# Side-chain replacements in a nanobody against glutathione S-transferase D1

The target was glutathione S-transferase D1 from Endopterygota.

Target sequence: MDFYYIIESAPCRSILMLAQSLGVELNRKILSLKNGEHLTPEFLKINPQHTIPTLVDNGHSIWESRAILIYLAEAYGKDDSLYPKCPKKRAVVNQRLFFDLNLYGCFGDYYYPVARDKQTPVPERLTKLEGQLEFLNTFLDGQTYAANDSLSIADFTLFASVTTFAICDIDLSKYPNIVRWLENLSKTLPGADENQKGCELMKVYFK

Starting nanobody, numbered sequentially: EVQLVESGGGLVQAGGSLRLSCVASGITIDTSAMAWYRQPPGNERDWVATIDGRRIMYADSVKGRFTVSRDNAKNTLYLQMNSLEPEDTATYYCWDVKYQIWGQGTLVTVSS

All structures and outcomes below were predicted by computation, and none was tested experimentally.

## 1. S32D and D52E

In the starting binder, the first parent sequence, S32 in CDR1 had no stable contact, while D52 in CDR2 lay against target L39. Predicted binding was essentially unaffected, and the parent sequence stayed. D32 found no partner and E52 still met L39, suggesting room for a longer acid.

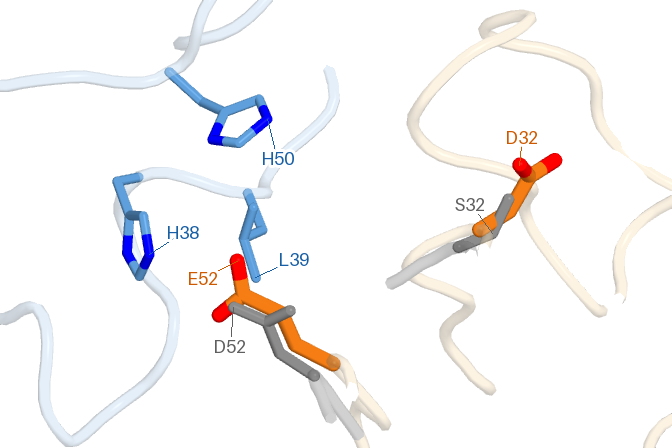
S32D and D52E near target H38, L39 and H50, with old side chains gray, new ones orange and target residues blue. Here and below, any dashes link polar atoms that lie close in one sampled model; only those that persist from model to model count as bonds in the text.

## 2. A33I and M57L

Binder A33 touched target L39, and M57 rested on target K34 and N35. For predicted binding the pair was about neutral, and it was not kept. I33 still met L39 and binder Y37 gained target P41, but L57 only grazed target K34 and G36, so gains and losses may have cancelled.

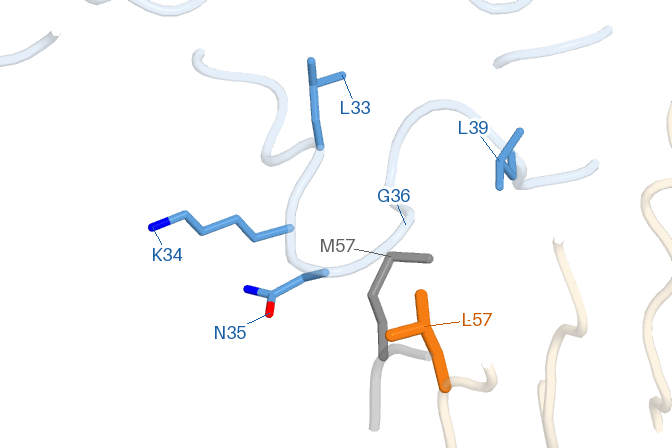
M57L beside target K34, N35 and G36.

## 3. D52R and R55V

Binder D52 contacted target L39, while R55 sat near the likewise positive target R116. With these replacements, the binder was expected to bind less avidly. It could not be placed reliably, but arginine at 52 may have reintroduced the repulsion removed at 55.

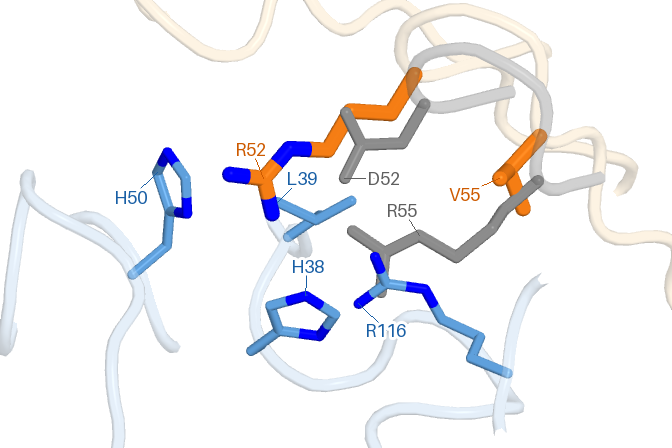
D52R and R55V with target L39 and R116.

## 4. T50I, D52E, M57G and W95M

Binder T50 brushed target L39, which D52 also touched; M57 met target K34 and N35, and W95 in CDR3 covered target P41 and L44. The modelled interaction was strongly disfavoured. No dependable arrangement emerged, though losing both the methionine side chain at 57 and the ring at 95 plausibly removed useful packing.

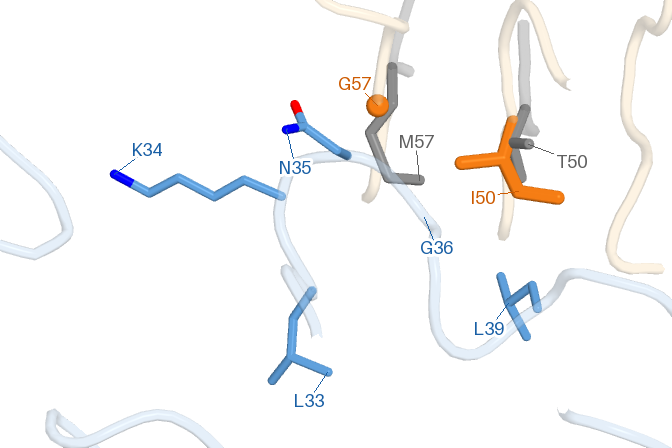
M57G and T50I near target K34, N35 and L39.

## 5. A33S and V97F

Binder A33 and V97 shared target L39, with V97 also reaching target L44. The pair was highly detrimental to predicted binding. The binder's position became uncertain, perhaps because phenylalanine was too bulky beside the two leucines.

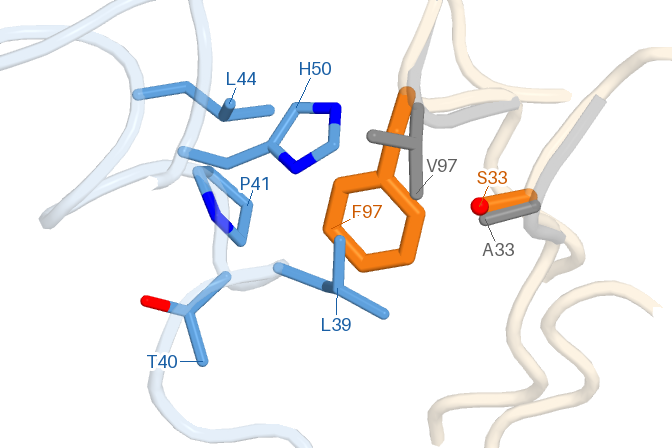
V97F and A33S overlaid on the parent's pose, near target L39 and L44.

## 6. A33R, R55S, W95F and Q100I

Binder A33 met target L39, R55 neighboured target R116, W95 covered target P41 and L44, and Q100 touched L44. This variant was expected to bind far less avidly. Without a trustworthy complex, crowding by the long arginine at 33 remained only one possible cause.

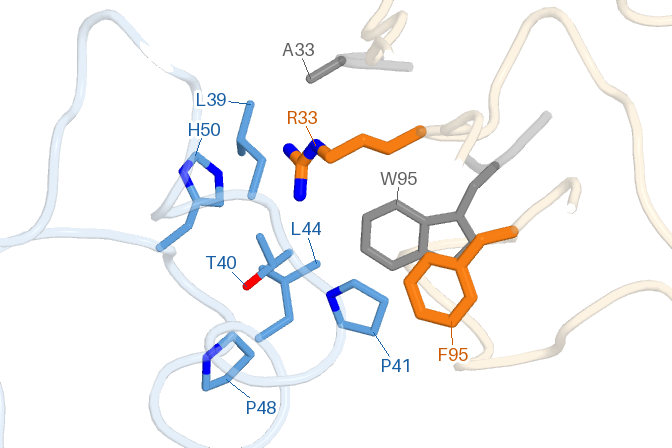
W95F and A33R with target L39, P41 and L44.

## 7. D52Y, R55I, M57F and W95Y

Binder D52, R55 and M57 faced target L39, R116 and the K34–N35 pair, respectively, while W95 lay on target P41 and L44. Interaction was predicted to be heavily disfavoured. Contacts could not be assigned, but two new rings may have overfilled the CDR2 side of the interface.

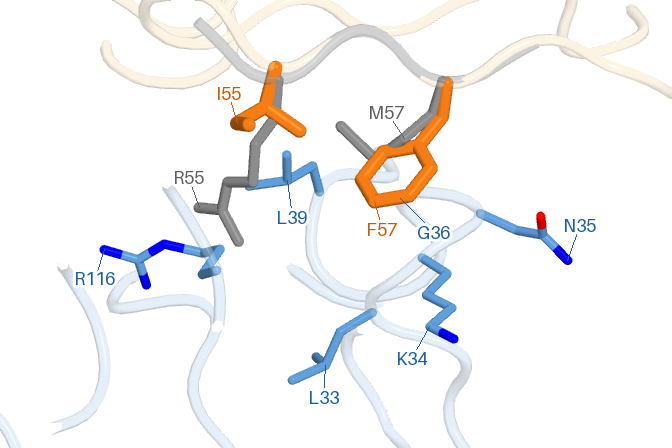
M57F and R55I overlaid on the parent's pose, near target K34, N35 and R116.

## 8. T31N, M34A and W95F

Binder T31 and M34 had no lasting target contacts, whereas W95 pressed against target P41 and L44. The combination was beneficial for predicted binding and became the parent sequence. F95 kept both contacts, and N31 and A34 made none. The smaller ring may have suited this nonpolar helical patch, or CDR1 may have shifted; the contacts did not explain the gain.

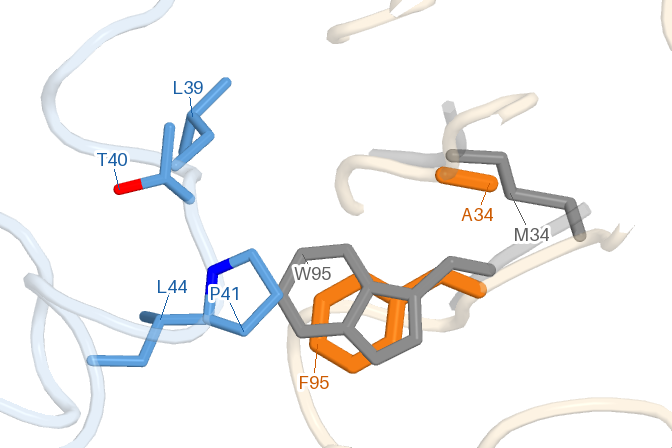
W95F and M34A with target P41 and L44.

## 9. D30G, S32D, A33G and R55W

Binder D30 and S32 lacked stable partners, A33 touched target L39, and R55 now skimmed target K34 and R116. The variant was expected to bind more avidly and became the parent sequence.

D32 lay against target H50 and hydrogen-bonded to it, W55 rested on R116, and neither glycine held a contact. Tryptophan probably helped by offering arginine an aromatic face in place of a like charge. Since D32 had found no partner in variant 1, its bond may have depended on neighbouring changes such as the flexible glycines.

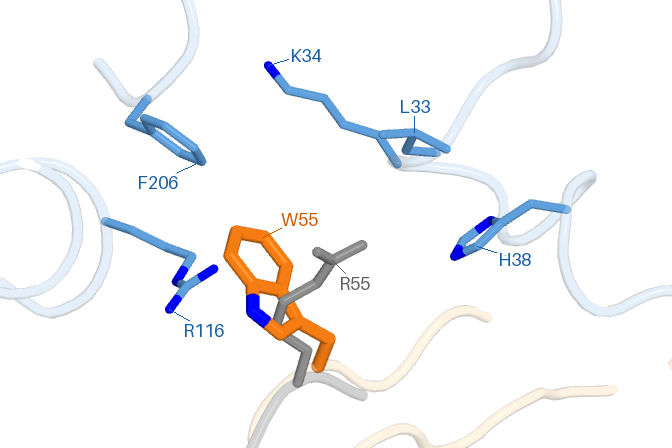
R55W near target K34 and R116.

## 10. D32Y, M57Q, V97S and Q100I

Binder D32 bonded to target H50, M57 spanned target K34 to G36, V97 touched target L39, L44 and H50, and Q100 met L44. The computed interaction was strongly disfavoured. No reliable placement was found; losing the aspartate and making two nonpolar contacts polar were both plausible causes.

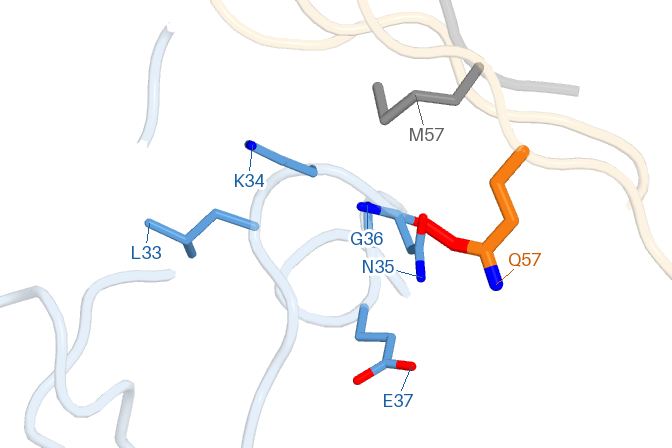
M57Q beside target K34, N35 and G36.

## 11. D32E, D52L and V97Y

Binder D32 engaged target H50, D52 met target L39, and V97 touched both, along with target L44. These replacements were very detrimental to predicted binding. The geometry was unresolved, but as in variant 5, a ring at 97 may have been too large.

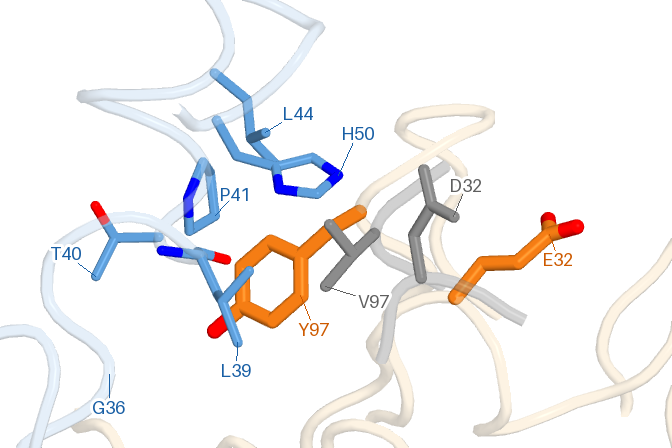
V97Y and D32E overlaid on the parent's pose, near target L39, L44 and H50.

## 12. D32F, R54V and F95L

Binder D32 bonded to target H50, R54 formed a salt bridge with target D117, and F95 covered target P41 and L44. The binder was predicted to hold the target far less avidly. Its placement was uncertain, though phenylalanine and valine side chains could supply neither polar interaction.

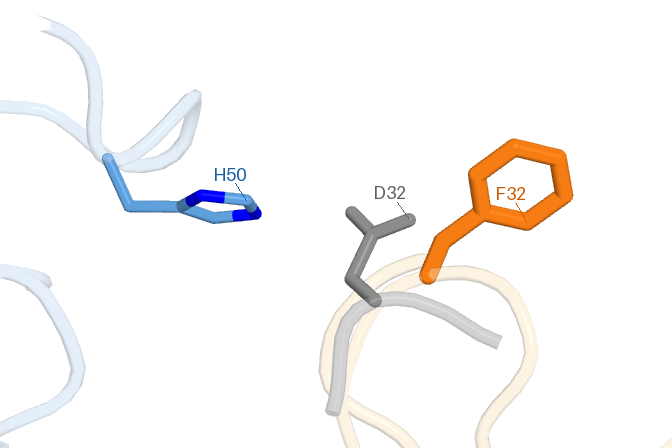
D32F beside target H50.

## 13. D32E, F95V, V97N and Q100D

Binder D32 held target H50, while F95, V97 and Q100 clustered around target L44. The modelled interaction was greatly disfavoured. No convincing complex formed, possibly because smaller or more polar side chains covered that leucine poorly.

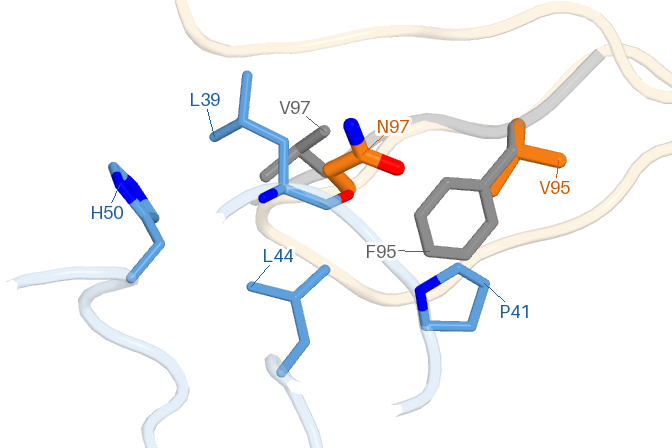
V97N and F95V overlaid on the parent's pose, near target L39, P41 and L44.

## 14. W55E and F95Y

Binder W55 rested on target R116, and F95 on target P41 and L44. The pair was severely detrimental to predicted binding. Y95 retained both contacts, but E55 made no lasting one despite a charge opposite to R116. Lost aromatic packing, an awkward hydroxyl on the nonpolar patch, or both could have been responsible.

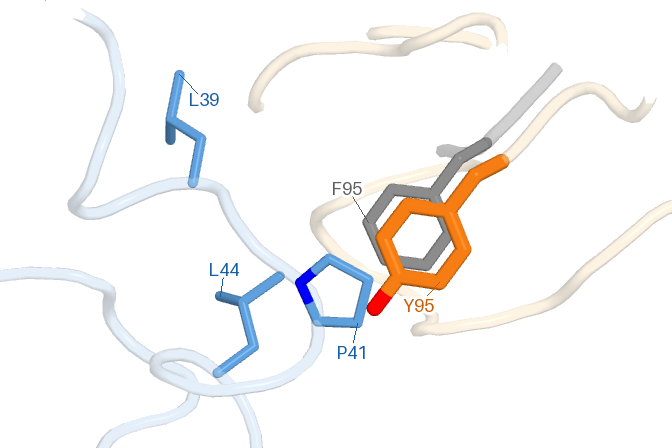
F95Y with target L39, P41 and L44.

## 15. D52E, F95W and Q100R

Binder D52 touched target L39, F95 met target P41 and L44, and Q100 also reached L44. This variant was expected to bind less avidly. All three positions kept their partners, leaving the loss unexplained, although it agreed with a possible preference for phenylalanine over tryptophan in variant 8.

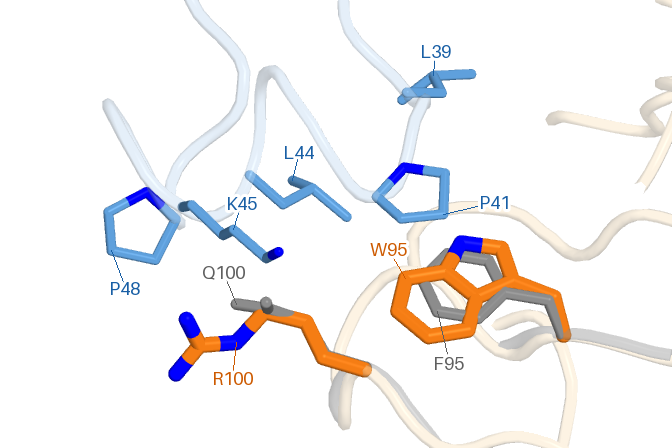
F95W and Q100R near target P41, L44 and K45.

## 16. D52E and I56L

Binder D52 lay against target L39, and I56 had no persistent contact. Interaction was predicted to be favoured, and this variant became the parent sequence. E52 still met L39 and L56 gained no partner, so the contacts offered no explanation. D52E had also appeared in neutral and poorer variants and could not be credited alone.

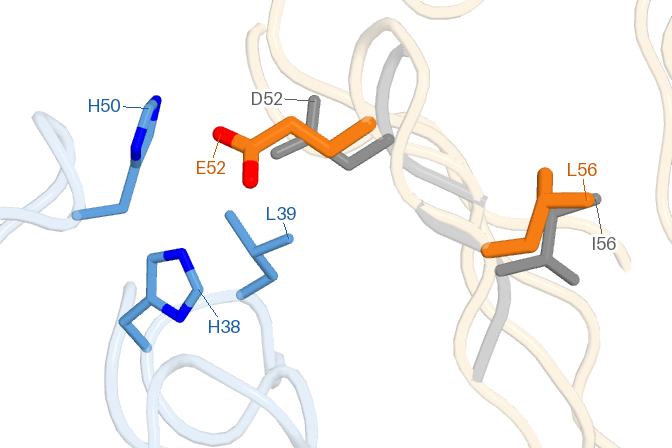
D52E and I56L with target H38, L39 and H50.

## 17. D32W, R54K, F95L and Q100I

Binder D32 bonded to target H50, R54 now only grazed target D117 and Q119, F95 covered target P41 and L44, and Q100 met L44. The set was highly detrimental to predicted binding. The binder could not be positioned with certainty; as in variant 12, losing the aspartate or the ring at 95 may have mattered.

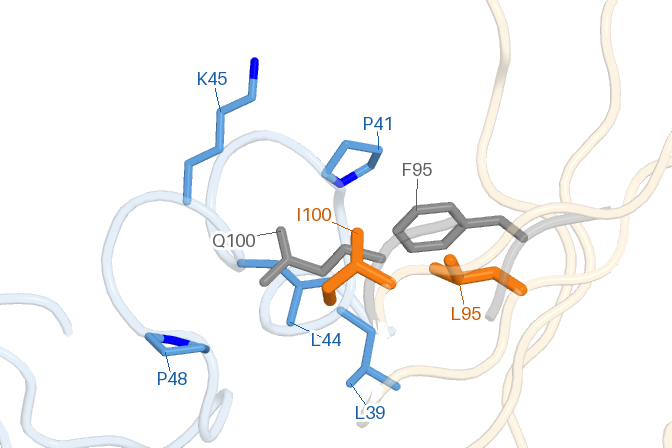
F95L and Q100I near target P41 and L44.

## What the predictions favoured

Variant 16 was the best design, with a confidently modelled interface and far better predicted binding than the start. It carried D30G, T31N, S32D, A33G, M34A, D52E, R55W, I56L and W95F.

Final sequence: EVQLVESGGGLVQAGGSLRLSCVASGITIGNDGAAWYRQPPGNERDWVATIEGRWLMYADSVKGRFTVSRDNAKNTLYLQMNSLEPEDTATYYCFDVKYQIWGQGTLVTVSS

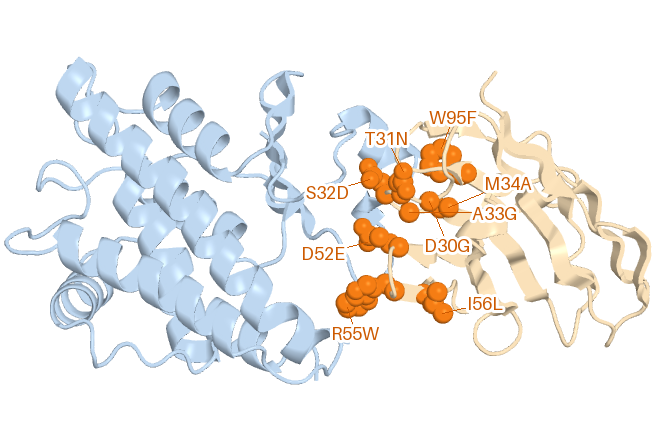
The final complex, with the target pale blue, the binder pale orange and side chains differing from the start as orange spheres.

The predictions favoured close coverage of the target's nonpolar L39, P41 and L44. On the binder, this meant phenylalanine at 95 and compact, nonpolar valine at 97, supported by E52, Q100 and the framework rings Y37 and W102. Around that core, they favoured a short hydrogen-bonding acid at 32 for target H50, a broad aromatic at 55 for target R116, and flexible methionine at 57 along target K34.

Changes to avoid included aromatic or polar residues at 97, non-aromatic residues or tyrosine at 95, larger residues at 32, and glutamate at 55. Each was tried only alongside other replacements, so these preferences remained inferences from combinations.